User: The target is the bacterial toxin HicA: MSSAERLLARMRQTAAGWGQDNLDALYKGFGFQAREGKHTVYKHPKYPQLRATVPRHGSLAKGYVRYAVKLIDTLKSLEEGGDE

The starting antibody Fv, numbered sequentially along each chain: VH: EVQLVESGGGLVQPGGSLRLSCAASGFNLSFFDLNWVRQAPGKGLEWVGEITPKTRGGTTHYAESVKGRFTISRDDSKNSLYLQMNSLKTEDTAVYYCARNPLFGIYSKDSKYNVDPWGQGTTVTVSS VL: DIVMTQTPLSLSVTPGQPASISCKSSQSLQLIPDGDYLNWVLQKPGQSPQRLIYEGSKRLSGVPDRFSGSGSGTDFTLKISRVEAEDVGVYYCMQTKIPYTFGQGTKLEIK

This is the structural model for those sequences.
């Protein structure tokens, strides 16, 4: 199990206590590429419809963690080949 | 093709039970939030309940009108969703649809990822 | 439960003209990080429902671009820029913060 998979498993258990660096590690670990601006934008090179925007500063609302978990679930669905 | 097909509807007396099935084909059911929606004759749409993916807890939620009487379950190995209906009332008479929520984070630019299957519905009639 | 109020409940439109349907929620439907827990569903006569819009403004596959969803928080609008005969049916807004609730429906007819 990769470090990104372990991080995902912990985030599934709780959305509390995570920061921007944790989401960055999660997204990059699942192959997303980051673009910095007013916010960090994560896009997946193989599935460019998958994107996320994360504020660069301040406390991270739990909704961003829940969003990330759901987005990785979508990525896994697409990767299984039943998603044509 | 991506499909949902409901079955198990029929005529039942008040106080009876029915089990509805929803079979998915062309996609992996296990990653989706799944819903039952019903429509009484001549009426609007009414949400019955949902079940989340096991990766998000497999949690069920119900409309107040059916809570305690209806149970939603999923069997991801059979690519199927179920609705167990107990203690049926005449007001439960409706066409029952199954539906999946759209994949989270997808938008319409790539149409094959954004299909919205609904079943054709199965009719439940509760009458004495 | 979040109450969804649609206006108008009935709409008669000349083909080629725009149509607009309003939906108001009793509580904010804001989705973090953006978008809203708001869907638009069409049921054509004798057919199953079909979702047109999710997350406030995102179109589902096969939905023509003459359909657009807008608004945020508690006030939402579905617009059809140019109504066609095939658009006849009942339009529902639906919110997806548990428990899900529908508006009453808006019947669109061609005059």

Reply: The structures and binding effects described here may be plausible, but all are computed rather than measured.

User: What happens in the first round, with tyrosine in place of heavy Thr55?

Reply: Predicted binding is weaker. The threonine, in CDR-H2, rests against target Arg12 and hydrogen-bonds to target Asp73. A bulky ring may not fit this particular arrangement, though the variant's pose is too uncertain to tell.

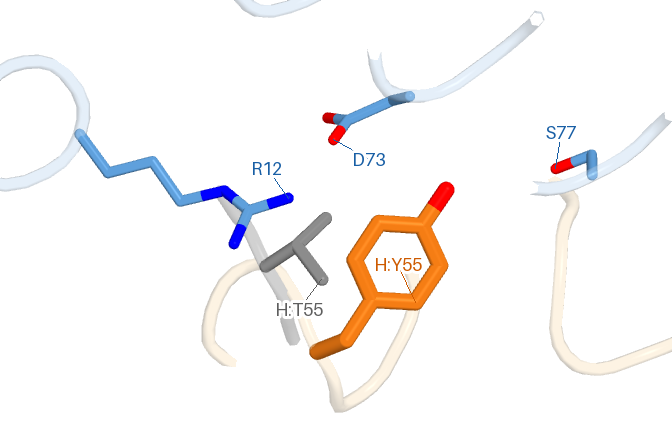
Tyrosine (orange) in place of heavy Thr55 (gray), with target Arg12, Asp73 and Ser77 in blue. In every panel, a dashed line is a polar contact in that particular model; the text follows the consensus of the predictions, so the two can differ.

User: What about arginine in place of heavy Lys112?

Reply: That gives a predicted loss. The lysine, in CDR-H3, only grazes target Glu84, and the arginine cannot be placed reliably. Both are positively charged, and the contacts do not explain the difference.

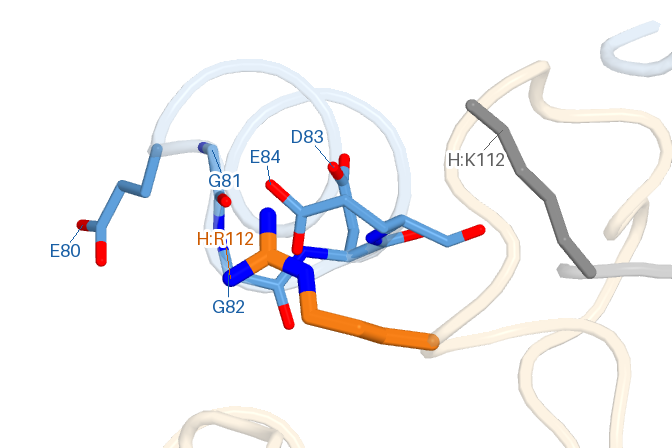
Arginine in place of heavy Lys112, laid onto the incumbent's pose, with target Glu80, Asp83 and Glu84.

User: And tyrosine in place of heavy Arg56?

Reply: The edit weakens predicted binding. This CDR-H2 arginine lies against target Lys70 and forms a salt bridge with target Asp73. Where the tyrosine would sit is unclear, but a neutral ring cannot supply that charge pairing, which may contribute to the loss.

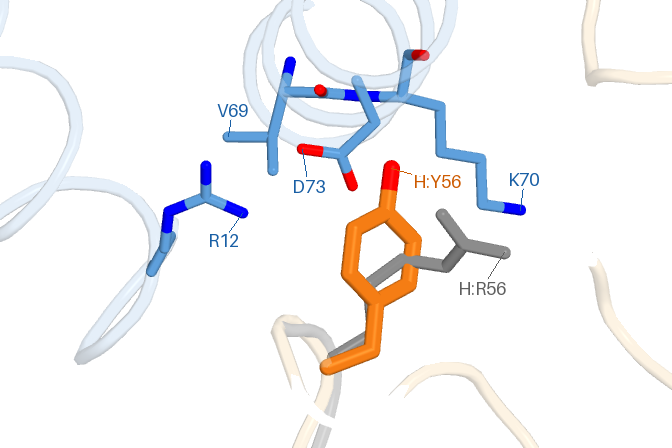
Tyrosine in place of heavy Arg56, laid onto the incumbent's pose, with target Arg12, Lys70 and Asp73.

User: How does leucine in place of heavy Phe27 fare?

Reply: It is a predicted loss. This CDR-H1 phenylalanine has no consistent contact with HicA, and the variant has no dependable pose. An aromatic residue here often supports an antibody's loop shape, so the effect could be indirect.

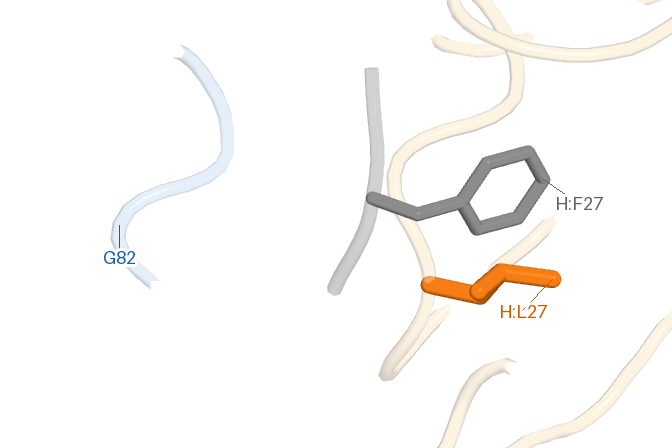
Leucine in place of heavy Phe27, with target Gly82.

User: What does leucine in place of light Pro33 do?

Reply: Predicted binding comes out weaker. The proline, in CDR-L1, nestles against target Tyr64 and Tyr67. Proline both restricts the backbone and offers a compact surface to aromatic rings. Leucine may give up those advantages, although its own placement is unresolved.

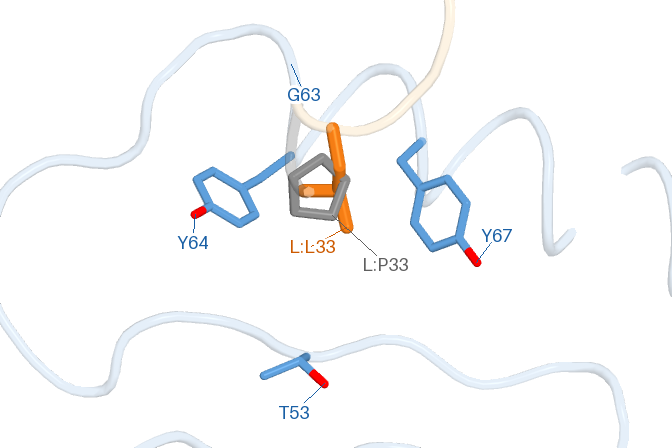
Leucine in place of light Pro33, with target Gly63, Tyr64 and Tyr67.

User: Next is methionine in place of heavy Phe104. What follows?

Reply: A predicted loss follows. The CDR-H3 phenylalanine presses against target Tyr67 and Lys70, while its backbone hydrogen-bonds to target Thr74. Methionine is also hydrophobic, but its flexible chain probably substitutes poorly for a broad, rigid ring. Its contacts cannot be assigned with confidence.

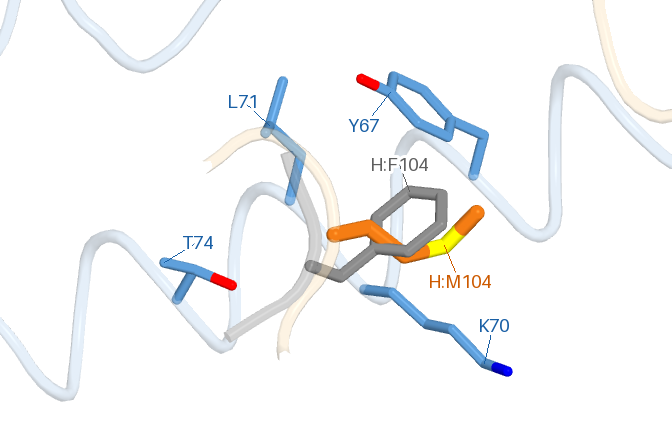
Methionine in place of heavy Phe104, with target Tyr67, Lys70, Leu71 and Thr74.

User: And histidine in place of heavy Tyr113?

Reply: Predicted binding is weaker, so the starting design remains the incumbent. This CDR-H3 tyrosine leans on target Gln49 and Leu78. A smaller, more polar ring might cover the leucine less well, but the variant's geometry is uncertain.

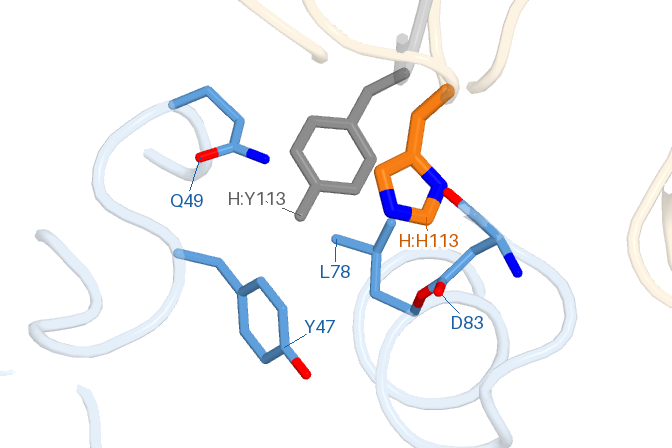
Histidine in place of heavy Tyr113, laid onto the incumbent's pose, with target Gln49 and Leu78.

User: What comes of histidine in place of light Gly35?

Reply: It brings a large predicted gain, and this variant becomes the incumbent. The glycine, in CDR-L1, makes no lasting contact with HicA, whereas the histidine settles against target Tyr67. Nearby, light Leu31 gains contacts with target Gly63, Tyr67 and Lys70, while heavy Tyr107 loses its contact with target Arg51.

Histidine supplies a ring that can meet the target tyrosine, and replacing glycine also narrows the shapes a backbone can take. The benefit may therefore come from both the direct contact and a better seating of the whole loop.

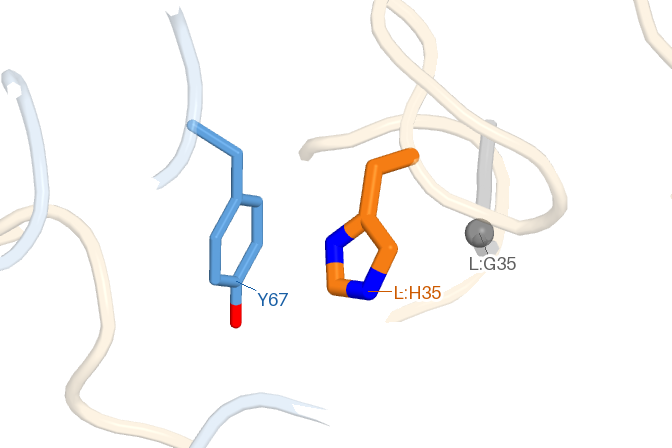
Histidine in place of light Gly35, with target Tyr67.

User: With light His35 carried forward, what about tyrosine in place of heavy Ile106?

Reply: Predicted binding is about the same, and the edit is not kept. In the incumbent, this CDR-H3 isoleucine touches target Gln49 and Thr74. Tyrosine retains the glutamine contact but exchanges the threonine for target Leu78, apparently an even trade.

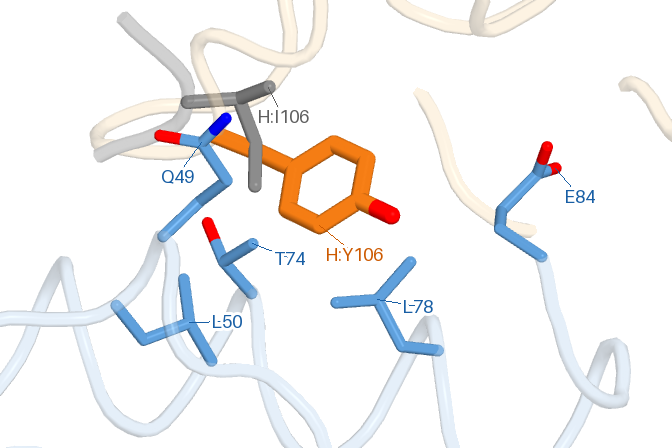
Tyrosine in place of heavy Ile106, with target Gln49, Thr74 and Leu78.

User: How does tyrosine in place of heavy Thr55 fare on this incumbent?

Reply: There is essentially no predicted change, so threonine stays. It now only brushes target Glu80, without the hydrogen bond to target Asp73 seen at the start. The tyrosine reaches target Lys76, and heavy Arg56 comes against target Arg12, bringing like charges close. Added packing and repulsion may offset each other.

The same edit is a predicted loss in the first round, where threonine arguably has more to lose. An edit's effect can depend on the design that receives it.

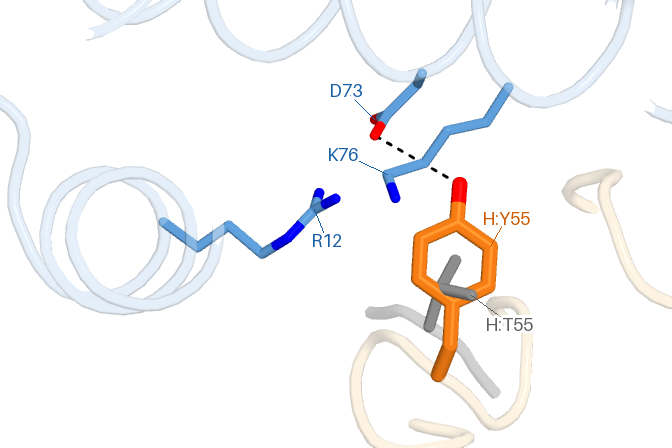
Tyrosine in place of heavy Thr55, with the incumbent laid onto the new pose and target Arg12, Asp73 and Lys76 drawn.

User: What about leucine in place of heavy Ile106?

Reply: Predicted binding holds level, and the incumbent stands. Leucine preserves the isoleucine's contacts with target Gln49 and Thr74 and adds target Leu78. Together with the tyrosine result, this suggests that the position accepts several sizeable side chains, and that an extra contact need not be an advantage.

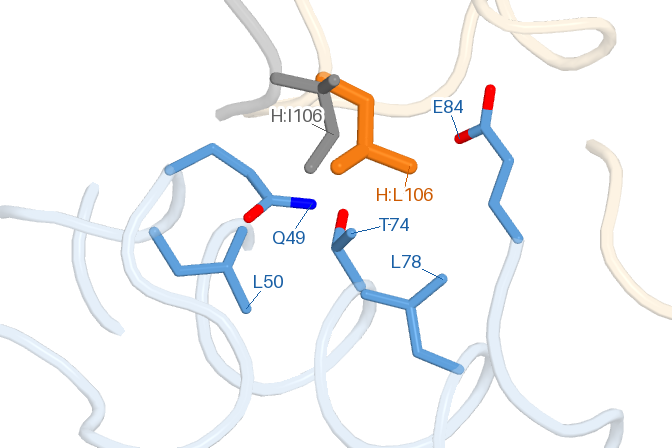
Leucine in place of heavy Ile106, with target Gln49, Thr74 and Leu78.

User: And asparagine in place of heavy Gly105?

Reply: The predicted loss is large. This CDR-H3 glycine skims target Gln49, Leu50 and Leu71. Asparagine hydrogen-bonds to target Tyr67 and meets target Leu71, so the contacts alone do not account for the result. Perhaps the loop needs a backbone shape that favors glycine, or burying a polar amide beside leucine costs more than the hydrogen bond returns.

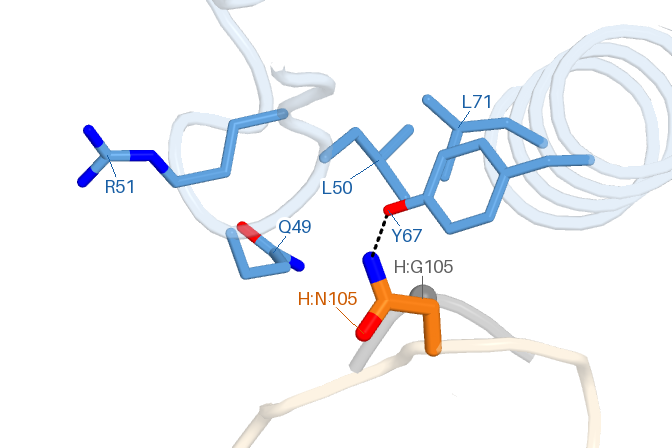
Asparagine in place of heavy Gly105, with target Gln49, Leu50, Tyr67 and Leu71.

User: What does asparagine in place of light Ile32 do?

Reply: It makes predicted binding much weaker. The CDR-L1 isoleucine spans target Gly63, Tyr64 and Tyr67, a patch whose rings suit a branched hydrocarbon. Asparagine is polar and probably a poor match for that surface, though there is no trustworthy pose to show it.

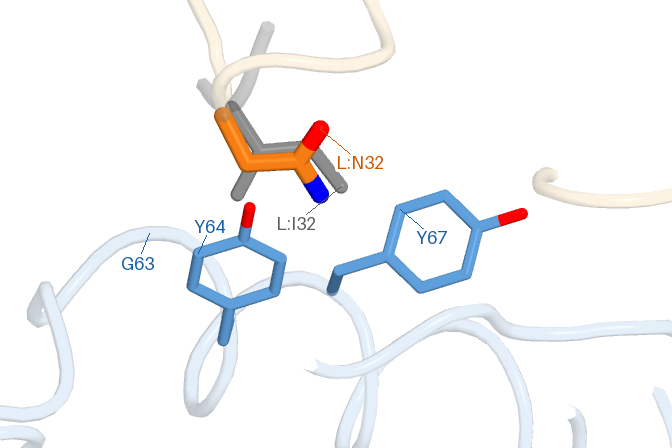
Asparagine in place of light Ile32, with target Gly63, Tyr64 and Tyr67.

User: How does the round with valine in place of heavy Thr55 go?

Reply: Predicted binding is stronger, and the valine joins light His35 in a new incumbent. The threonine has only a glancing contact with target Glu80, and valine has no persistent target contact, so direct interactions do not explain the gain. Valine keeps the branched shape while replacing a hydroxyl with a methyl group, which might suit the loop's own packing.

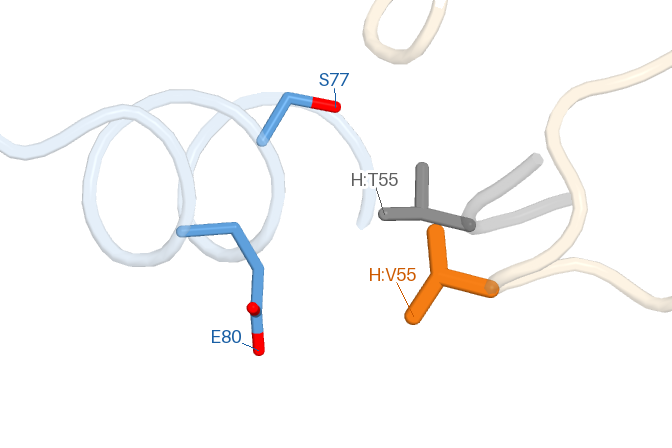
Valine in place of heavy Thr55, with target Ser77 and Glu80.

User: What about isoleucine in place of heavy Phe31?

Reply: The prediction is roughly unchanged, so phenylalanine remains. Either residue at this CDR-H1 position sits against target Ser77 and Gly81, suggesting that a ring is not essential. Elsewhere, heavy Asn28 gains a hydrogen bond to the backbone of target Gly81, and heavy Val55 meets target Glu80. Heavy Arg56, however, loses its salt bridge with target Asp73, and these shifts may cancel.

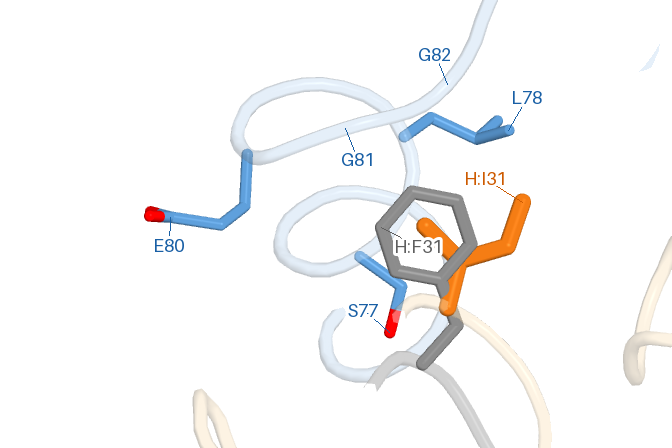
Isoleucine in place of heavy Phe31, with target Ser77, Glu80 and Gly81.

User: And aspartate in place of light Ile32?

Reply: That is a large predicted loss. Where isoleucine covers target Gly63, Tyr64 and Tyr67, aspartate keeps only the glycine contact. Light Leu31 also loses touch with that glycine. Since neutral asparagine fares badly too, the likely common cause is the removal of hydrophobic surface, rather than charge alone.

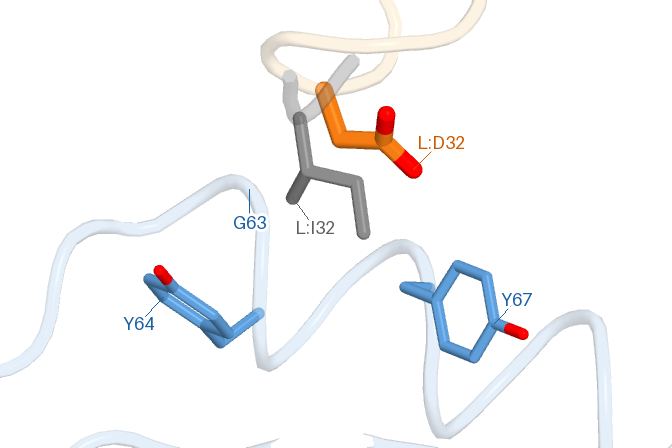
Aspartate in place of light Ile32, with target Gly63, Tyr64 and Tyr67.

User: What happens with glutamine in place of heavy Lys112?

Reply: Predicted binding hardly moves, and the incumbent is retained. The lysine just reaches target Asp83, while glutamine makes no regular contact with HicA. The positive charge seems to contribute little here, which still leaves the earlier loss with arginine unexplained.

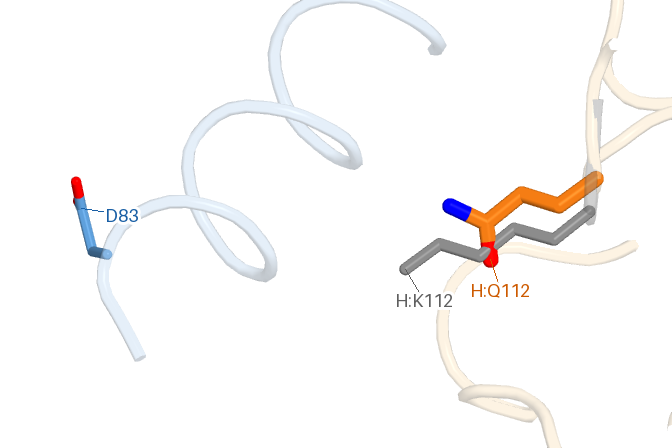
Glutamine in place of heavy Lys112, with target Asp83.

User: Which design comes out best overall?

Reply: It is the one with histidine in place of light Gly35 and valine in place of heavy Thr55. Its predicted binding is much stronger than the starting design's, and its interface is modelled with moderate confidence.

Its sequence is: VH: EVQLVESGGGLVQPGGSLRLSCAASGFNLSFFDLNWVRQAPGKGLEWVGEITPKVRGGTTHYAESVKGRFTISRDDSKNSLYLQMNSLKTEDTAVYYCARNPLFGIYSKDSKYNVDPWGQGTTVTVSS VL: DIVMTQTPLSLSVTPGQPASISCKSSQSLQLIPDHDYLNWVLQKPGQSPQRLIYEGSKRLSGVPDRFSGSGSGTDFTLKISRVEAEDVGVYYCMQTKIPYTFGQGTKLEIK

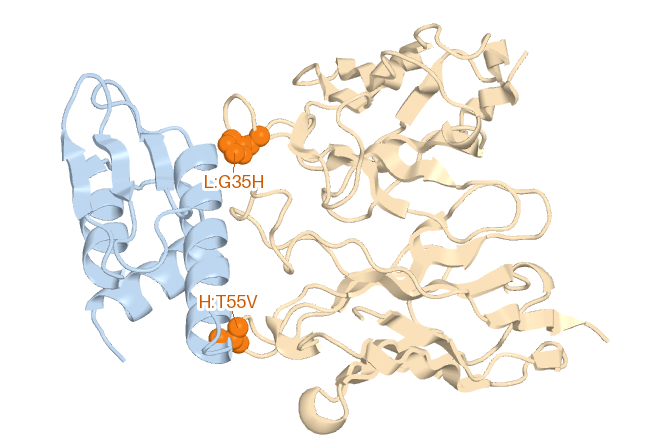
The whole final complex, with HicA in pale blue, the binder in pale orange, and light His35 and heavy Val55 as orange spheres.

User: What does this target want from a binder?

Reply: The predictions favor hydrophobic and ring-shaped side chains on the helical surface around target Tyr67. Light Leu31, Ile32 and His35 converge there with heavy Phe104, and light Tyr37 adds a contact with target Lys70. Among the residues compared, the preferences are histidine over glycine at light 35, nonpolar isoleucine at light 32, and an aromatic ring at heavy 104.

Farther along, heavy Arg56 pairs with target Asp73 and heavy Tyr113 covers target Leu78, and each is favored over its one replacement. There is more latitude at heavy 106, facing target Gln49 and Thr74, and at heavy 31, facing target Ser77 and Gly81, where other bulky, largely nonpolar residues do about as well. At heavy 55, valine is preferred without an evident contact to explain it.

Above all, the predictions argue against asparagine or aspartate at light 32 and against asparagine in place of heavy Gly105. On less certain structural grounds, they also favor keeping light Pro33 and heavy Phe27 over leucine, and avoiding arginine at heavy 112.